# Mutating a minibinder against a SET domain protein

The binder covers a surface formed by the target's N-terminal strands, several loops and a helical patch bearing leucines and tyrosines. The target is a SET domain-containing protein from Actinomycetes, and the binder has 63 residues. Nothing here is measured: all structures and effects come from structure prediction.

Target: MLTKGIDIRASRTHNVGLFATEPLPAGTVVWLPCTKCSRWSREEVAALPEDRFASLDTYGHLLADGSLLLPCLGAYLMNHSCEANVLDFGLDFGVAVRDIAPGEEVTCDYATFAEDHGWSMACHCRSPRCRGTITTDEGRSPGLRQQWSTTVERALPRIAAVPQPLHDVLTALSEPYRRVLRGLTTLGEVSTGAAVHAPAFAAAGWSPPA

Starting binder: SAAEELKEILEEAVEEGEIKNSEDLRDYVEDNIVPGEVPDEDGEKMTAEEFSSVLLEIVNILQ

Modelled complex:
Amino acid sequence: MLTKGIDIRASRTHNVGLFATEPLPAGTVVWLPCTKCSRWSREEVAALPEDRFASLDTYGHLLADGSLLLPCLGAYLMNHSCEANVLDFGLDFGVAVRDIAPGEEVTCDYATFAEDHGWSMACHCRSPRCRGTITTDEGRSPGLRQQWSTTVERALPRIAAVPQPLHDVLTALSEPYRRVLRGLTTLGEVSTGAAVHAPAFAAAGWSPPA
Amino acid sequence: SAAEELKEILEEAVEEGEIKNSEDLRDYVEDNIVPGEVPDEDGEKMTAEEFSSVLLEIVNILQ
């Protein structure tokens, strides 16, 4: 489920992308898994034909509990940037990690998808610090994981300070969101085992609180 | 193909006035389209590239 104030436009990066139609301040929750997202339990994933699993895993995310999440269309259309303005590292939602201006493309970092089967793609984000090629192996990089952790943690205190169109859904579905509202401000305090990109987060040596 | 079928569905929605702008397109797509569940005439699923390319064609029509 995407927040309000985002539409679909032609992207210089790839065909179409998601674009802000109004200001999205740092701390705005941009996206979370919802009831429209397709989900296979751990048992259903184990029962999938090999070719069916490979197809679903290309577009889906293997969660820490062994289930597979195929994001709803909003997350599916979000393009990559090496200087992404939305991250979900250690969380079960995507948060704006800086202010996103009207007309700016809304982007994530695909390397956070540290999947067990490797993939790679050429990057056309045109960022000054473009990594050139994006791989799932980068999700294991201690340097990138530290950057993502630091960047996300800077945004966490902002979550309670900005308008949240998704507040009711987040309150119902996200323990990390509820923890942030209670004043917790580190990924160690807010993360749970249900993080969207749990493999990359776990590889950083982070563990959620008991 | 699933991409051609989706394109026809979206073009018809534009012609009928159900999709008038980018905001309507986002709402229509979020409510009606699951990319992995739109098979073509042979049961083949649409790729991410094909889906994104179809949407670009519709965005260009709405300009």
């Amino acid at each position: 489920m995407l927040t309000k104030g985002i539409d679909i436009r032609a992207s210089r990066t790839h065909n179409v992308g998601l674009f802000a139609t109004e200001p999205l301040p740092a701390g705005t929750v941009v996206w979370l898994p919802c009831t429209k997202c397709s989900r296979w339990s751990r048992e259903e994933v184990a029962a999938l034909p090999e070719d069916r699993f490979a197809s679903l895993d290309t577009y889906g995310h293997l969660l820490a509990d062994g289930s597979l999440l195929l994001p709803c269309l909003g997350a599916y259309l979000m393009n990559h940037s090496c200087e992404a303005n939305v991250l979900d590292f250690g969380l079960d939602f995507g948060v704006a990690v800086r202010d996103i201006a009207p007309g700016e493309e809304v982007t994530c970092d695909y390397a956070t998808f540290a999947e067990d089967h490797g993939w790679s793609m050429a990057c056309h984000c045109r960022s000054p610090r473009c990594r050139g090629t994006i791989t799932t192996d980068e999700g294991r990089s201690p340097g990138l994981r530290q950057q993502w952790s630091t960047t996300v943690e800077r945004a966490l205190p902002r979550i309670a300070a900005v308008p949240q169109p998704l507040h009711d859904v987040l309150t119902a579905l996200s323990e990390p969101y509820r923890r942030v509202l209670r004043g917790l401000t580190t990924l160690g305090e807010v993360s749970t085992g249900a993080a969207v990109h749990a493999p990359a987060f776990a590889a950083a040596g982070w563990s959620p609180p008991a | 193909s699933a991409a051609e079928e989706l394109k026809e569905i979206l073009e018809e929605a534009v012609e009928e006035g159900e999709i008038k702008n980018s905001e309507d397109l986002r709402d229509y797509v979020e409510d009606n389209i699951v990319p992995g569940e739109v098979p073509d005439e042979d049961g083949e699923k649409m790729t991410a590239e094909e889906f994104s390319s179809v949407l670009l064609e519709i965005v260009n029509i709405l300009q």

Mutations are always in the binder, and target residues are identified as such. Each mutant is built on and compared with the reference, the best design so far.

## 1. A48W+L56M

Problem: Is A48W+L56M predicted to bind the target worse?

Solution: Yes, worse, and the starting design stays. In helix 3, A48 rests against target Y59 and Y76, and L56 against target A10, N15 and V16. The mutant has no reliable pose, so neither mutation can be singled out.

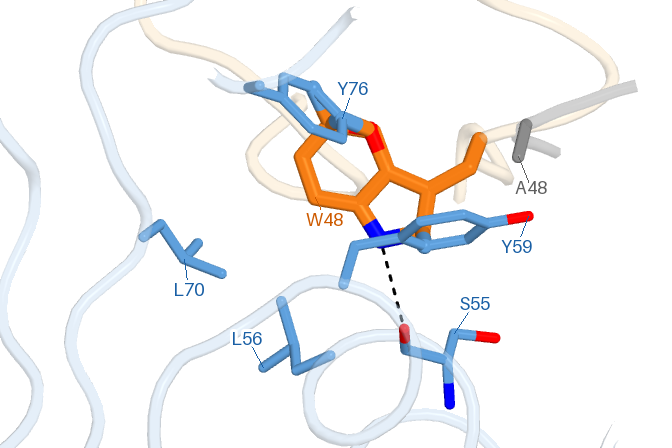
A48W near target Y59 and Y76, with the old side chain gray, the new one orange and target residues blue. Throughout, dashed lines are the polar contacts of just the one model drawn; the description keeps to bonds found in a majority of the models.

## 2. V34Q

Problem: How does V34Q change predicted binding?

Solution: It leaves binding about as is and is not kept. This loop valine only grazes target S38, and glutamine merely brushes target K36 and P71 through L73, suggesting a peripheral position.

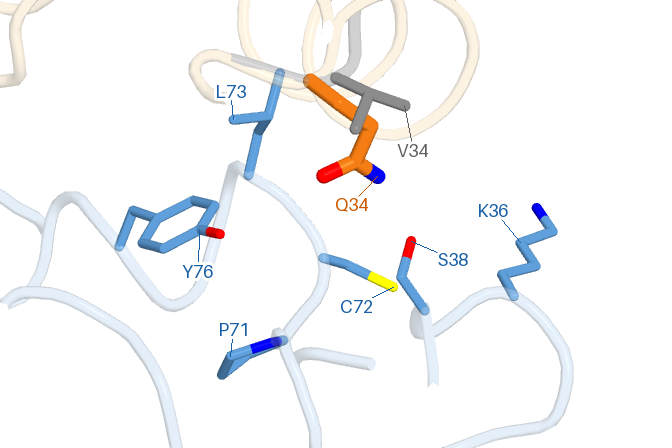
V34Q with target K36, S38 and P71 through L73.

## 3. S22G+P39F

Problem: The budget covers only predicted improvements. Does S22G+P39F qualify?

Solution: It qualifies and becomes the reference. In helix 2, S22 leans on target D7, whereas glycine forms a backbone-to-backbone hydrogen bond with target I8, perhaps by approaching more closely. In the loop, F39 reaches target L73 and Y76, where proline has no lasting contact. Either mutation could be responsible.

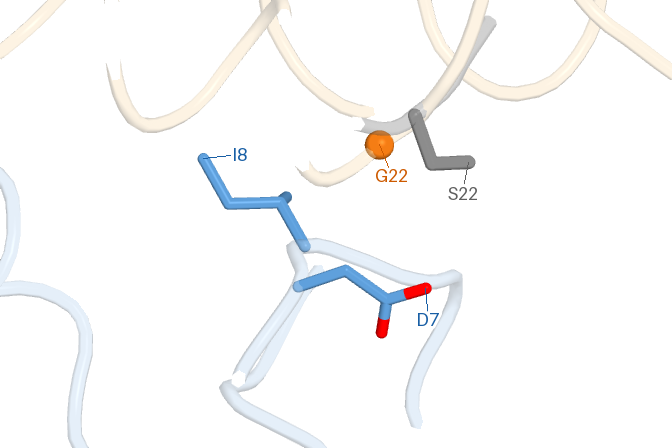
S22G beside target D7 and I8.

## 4. D31Q+L56T

Problem: We need predicted binding at least as good as the reference's. Does D31Q+L56T clear that bar?

Solution: No, it falls short and is dropped. Neutral glutamine loses the salt bridge from helix 2 to target K36. The smaller threonine gives up leucine's packing on target A10 and only skims target N15 and V16. Both losses plausibly matter.

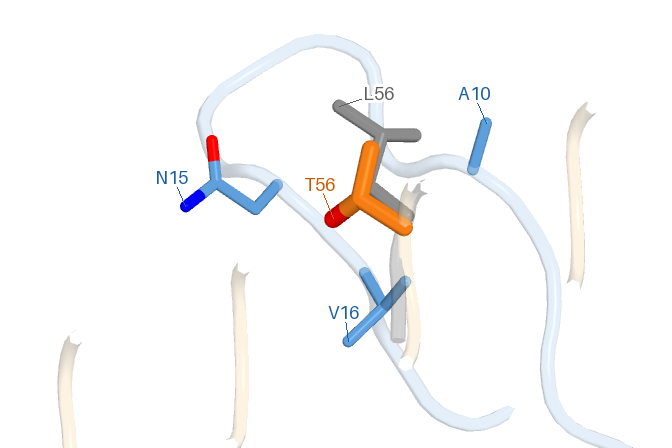
L56T with target A10, N15 and V16.

## 5. A48K

Problem: Should we expect A48K to bind worse?

Solution: No, better, and it is carried forward. Alanine by now hardly reaches target Y59 and Y76. Lysine packs on both and hydrogen-bonds to target Y110 and the Y76 backbone. A long chain with a polar tip appears to suit this site.

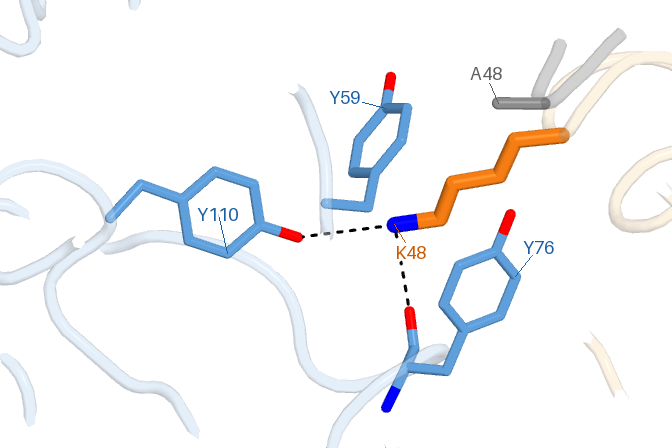
A48K among target Y59, Y76 and Y110.

## 6. E23D+E41D

Problem: What does E23D+E41D do to modelled binding?

Solution: Little changes, and the reference stays. Both acids shorten but keep their charge. Position 23 in helix 2 still only grazes target I6 and D7, while loop position 41 goes from no steady contact to brushing target R52.

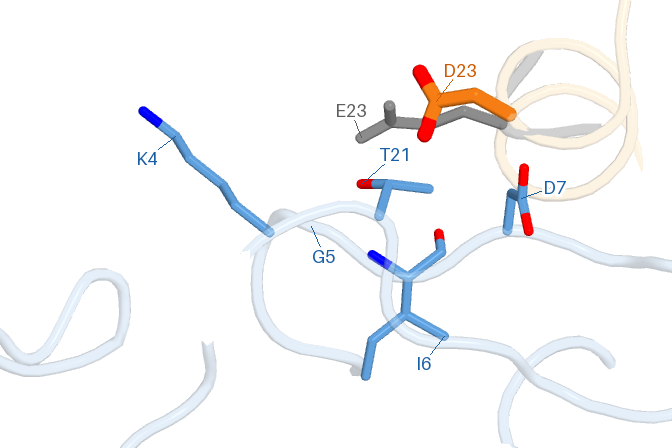
E23D near target K4 through D7 and T21.

## 7. R26K+E44P

Problem: Does R26K+E44P earn a place on a budget reserved for predicted gains?

Solution: It does; binding goes up, and both mutations are kept. In helix 2, lysine retains arginine's packing on target L2 and I8 and its hydrogen bond to the target T3 backbone, losing the one to target I6. Loop position 44, previously unengaged, now packs on target L56 and bonds through its backbone to target R52. The pair leaves the credit unresolved.

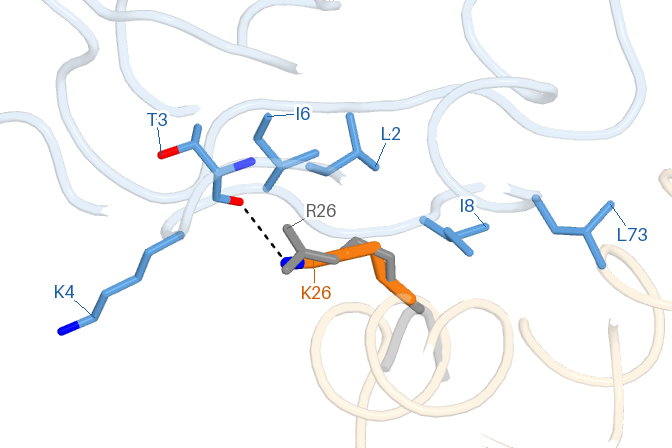
R26K with target L2, T3, I6 and I8.

## 8. E30L+K48L

Problem: Is E30L+K48L predicted at least to match the reference?

Solution: No, it falls far short and is discarded. In helix 2, L30 loses glutamate's packing on target M1 and its hydrogen bond to the target L2 backbone. L48 keeps only the packing on target Y76. Leucine's side chain cannot hydrogen-bond, which may hurt at either site.

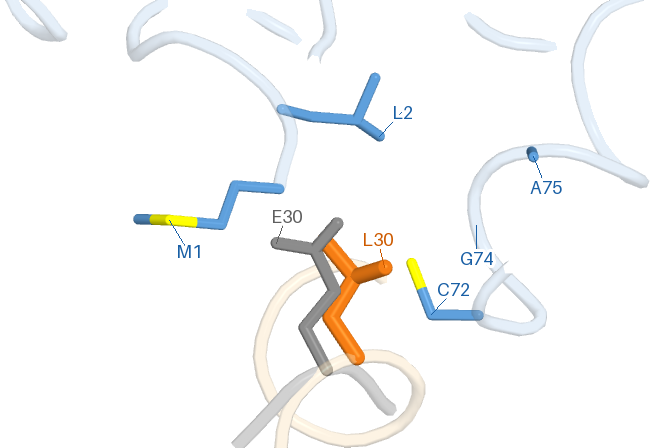
E30L near target M1, L2 and G74.

## 9. E23R+K26R

Problem: Will E23R+K26R bind worse in the prediction?

Solution: Yes, worse, so neither is kept. Position 23 trades a hydrogen bond to the target G5 backbone for one to target T21. R26 adds bonds to the target L2 and I6 backbones, but binder E30 loses its hold on target L2, possibly offsetting them.

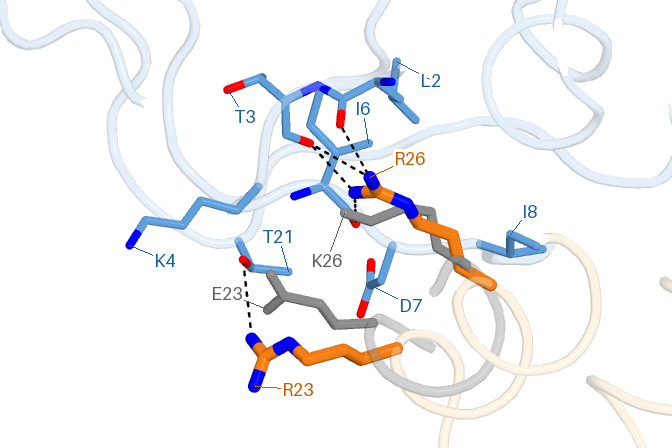
K26R and E23R with target L2, T3, I6 and T21.

## 10. E30A+S52F

Problem: Briefly, what is the computed effect of E30A+S52F?

Solution: It erodes binding sharply, and the reference stands. Alanine abandons glutamate's contacts with target M1, L2 and G74. In helix 3, F52 gains packing on target V16, Y76 and L77 but loses serine's hydrogen bond to target N15. The extra nonpolar contact apparently cannot compensate.

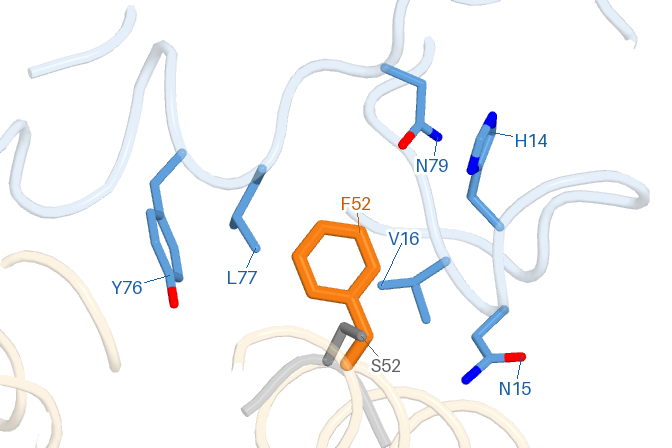
S52F with target N15, V16, Y76 and L77.

## 11. K26R+K48L

Problem: If only predicted improvements are funded, does K26R+K48L qualify?

Solution: It doesn't; binding drops steeply. R26 adds a bond to the target I6 backbone. L48 still packs on target Y59 and Y76 but loses lysine's hydrogen bonds, hinting that packing alone is insufficient there.

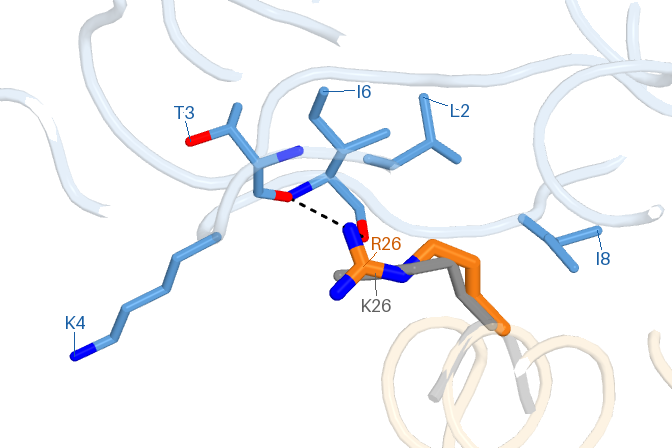
K26R near target L2, T3, I6 and I8.

## 12. K26I

Problem: Does K26I meet the reference's standard of predicted binding?

Solution: No, it misses widely. Isoleucine packs on target L2, I6, D7 and I8 but cannot bond to the target T3 backbone. Binder G22 also loses its bond to target I8, so the branched side chain may unsettle helix 2.

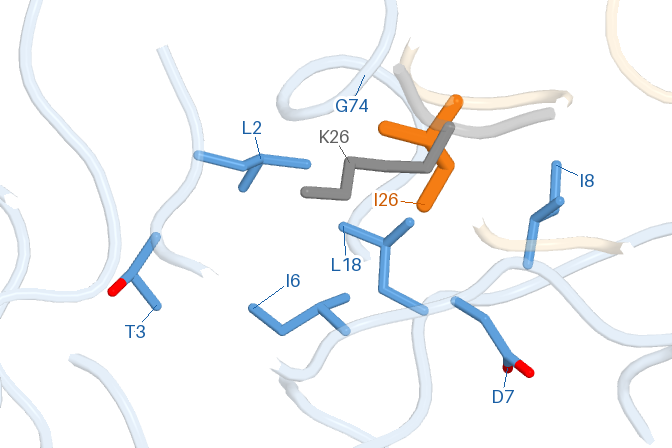
K26I with target L2, T3 and I6 through I8.

## 13. K26R

Problem: Is K26R alone expected to bind worse?

Solution: Yes, worse, so lysine stays. Arginine adds a bond to the target I6 backbone, but binder E30 stops packing on target L2 and binder D42 loses its backbone bond to target R52. Its bulkier tip may disturb the fit. Mutant 11 fares worse still, implicating K48L as well.

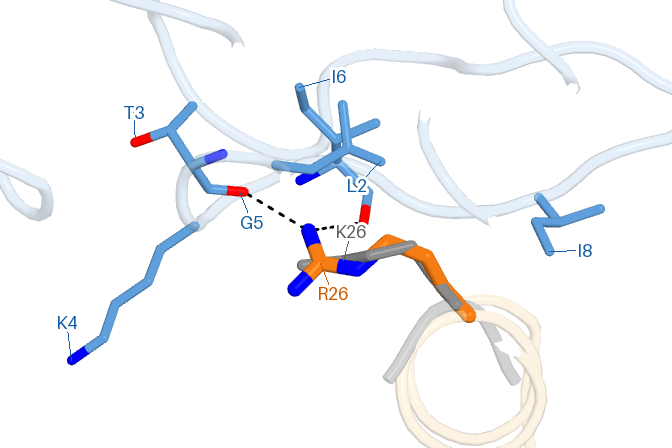
K26R beside target L2 through I6 and I8.

## 14. L25E

Problem: How does L25E alter predicted binding?

Solution: It weakens binding greatly and is dropped. Both residues pack from helix 2 on target I8, though binder S52 loses its bond to target N15. The contacts explain little; placing a charge against a hydrophobic side chain is probably costly.

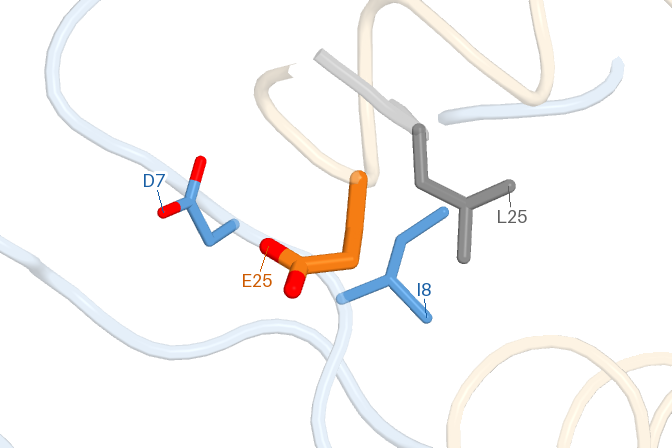
L25E next to target D7 and I8.

## 15. L55W

Problem: Is L55W worth a budget limited to computed gains?

Solution: It isn't; binding falls a long way. In helix 3, tryptophan keeps leucine's packing on target V16 and L77 and adds target I8. However, binder E30, P35 and E49 each lose contact elsewhere, suggesting that the large ring shifts the binder.

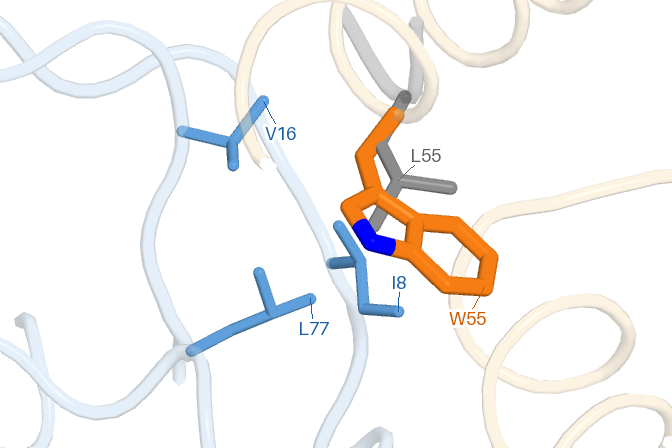
L55W among target I8, V16 and L77.

## 16. E41P

Problem: Does E41P reach the bar set by the reference in the prediction?

Solution: Yes, it surpasses it and takes over. Glutamate barely reaches target W40, while proline packs on target W40, L48 and L68 and bonds through its backbone to target R52. This nonpolar fit seems to outweigh the bonds to target R52 lost by binder D40, G43 and P44.

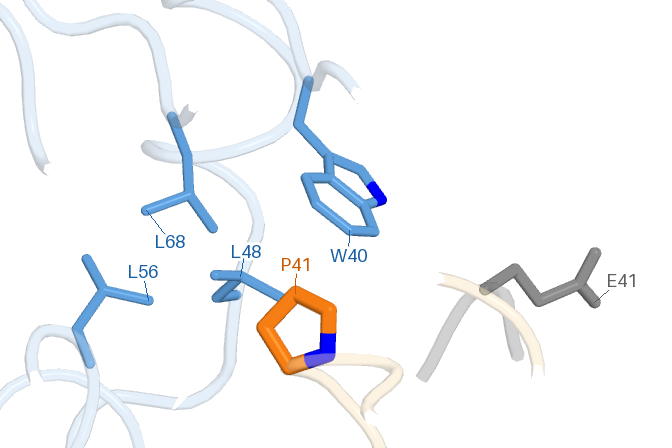
E41P with target W40, L48, L56 and L68, the old binder laid onto the new pose.

## 17. N21T+G36E

Problem: Is N21T+G36E going to bind worse, as modelled?

Solution: Yes, much worse, and it is set aside. Loop position 21 has no lasting target contact either way. E36 hydrogen-bonds to target S38 in place of glycine's backbone bond, and binder P41 leaves target L48. The loop may need glycine's flexibility, though N21T could also contribute.

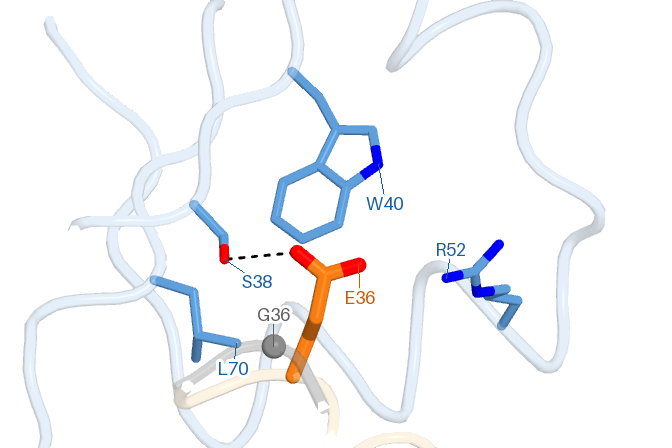
G36E near target S38, W40, R52 and L70.

## 18. F51M+L56I

Problem: Sum up the predicted effect of F51M+L56I.

Solution: It erodes binding heavily and is not kept. In helix 3, M51 retains target L73 but exchanges target L77 for Y76, while I56 loses target A10. Both remain hydrophobic, so shape probably matters.

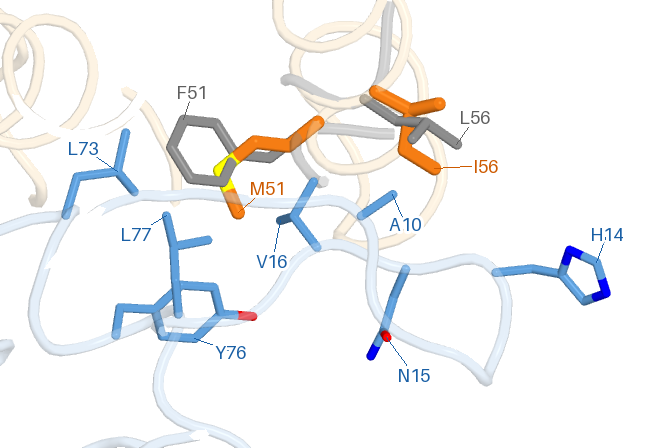
L56I and F51M with target A10, V16, L73, Y76 and L77.

## What this target wants

The best design is mutant 16, carrying S22G+R26K+P39F+E41P+E44P+A48K. Its modelled interface is confident, and it is predicted to bind far better than the start.

Final binder: SAAEELKEILEEAVEEGEIKNGEDLKDYVEDNIVPGEVFDPDGPKMTKEEFSSVLLEIVNILQ

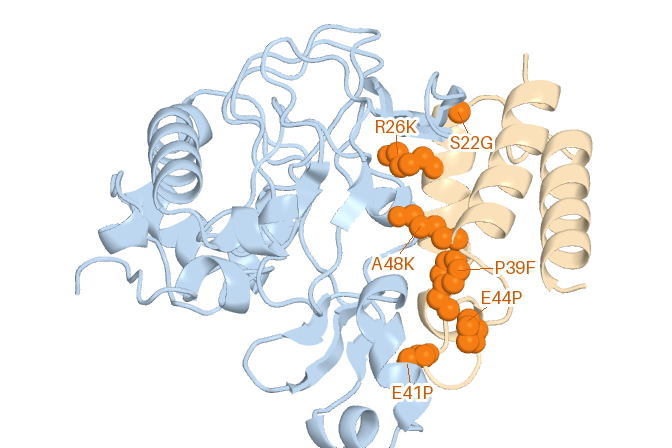
The final complex, with the target pale blue, the binder pale orange and side chains that differ from the start as orange spheres.

In binder helix 2, the predictions favor tiny G22 and hydrophobic L25 against target I8, with K26 and E30 bonding to the target's N-terminal backbone and acidic D31 facing target K36. In the binder's loop, they favor G36 by target S38, aromatic F39 on target L73 and Y76, P41 against target W40, L48 and L68, and P44 by target Y59.

In binder helix 3, they favor nonpolar F51, L55 and L56 across target A10, V16, L73 and L77, and small, polar S52 at target N15. Lysine is preferred at 48, although the final model retains only its packing on target Y76. Several of these preferences rest on paired mutations and are less certain.

The predictions argue against charge at binder position 25, arginine or isoleucine at 26, leucine at 48 and tryptophan at 55, and more tentatively against nonpolar replacements at 30 and 52. Added contact at one position is a poor guide when the rest of the interface loosens.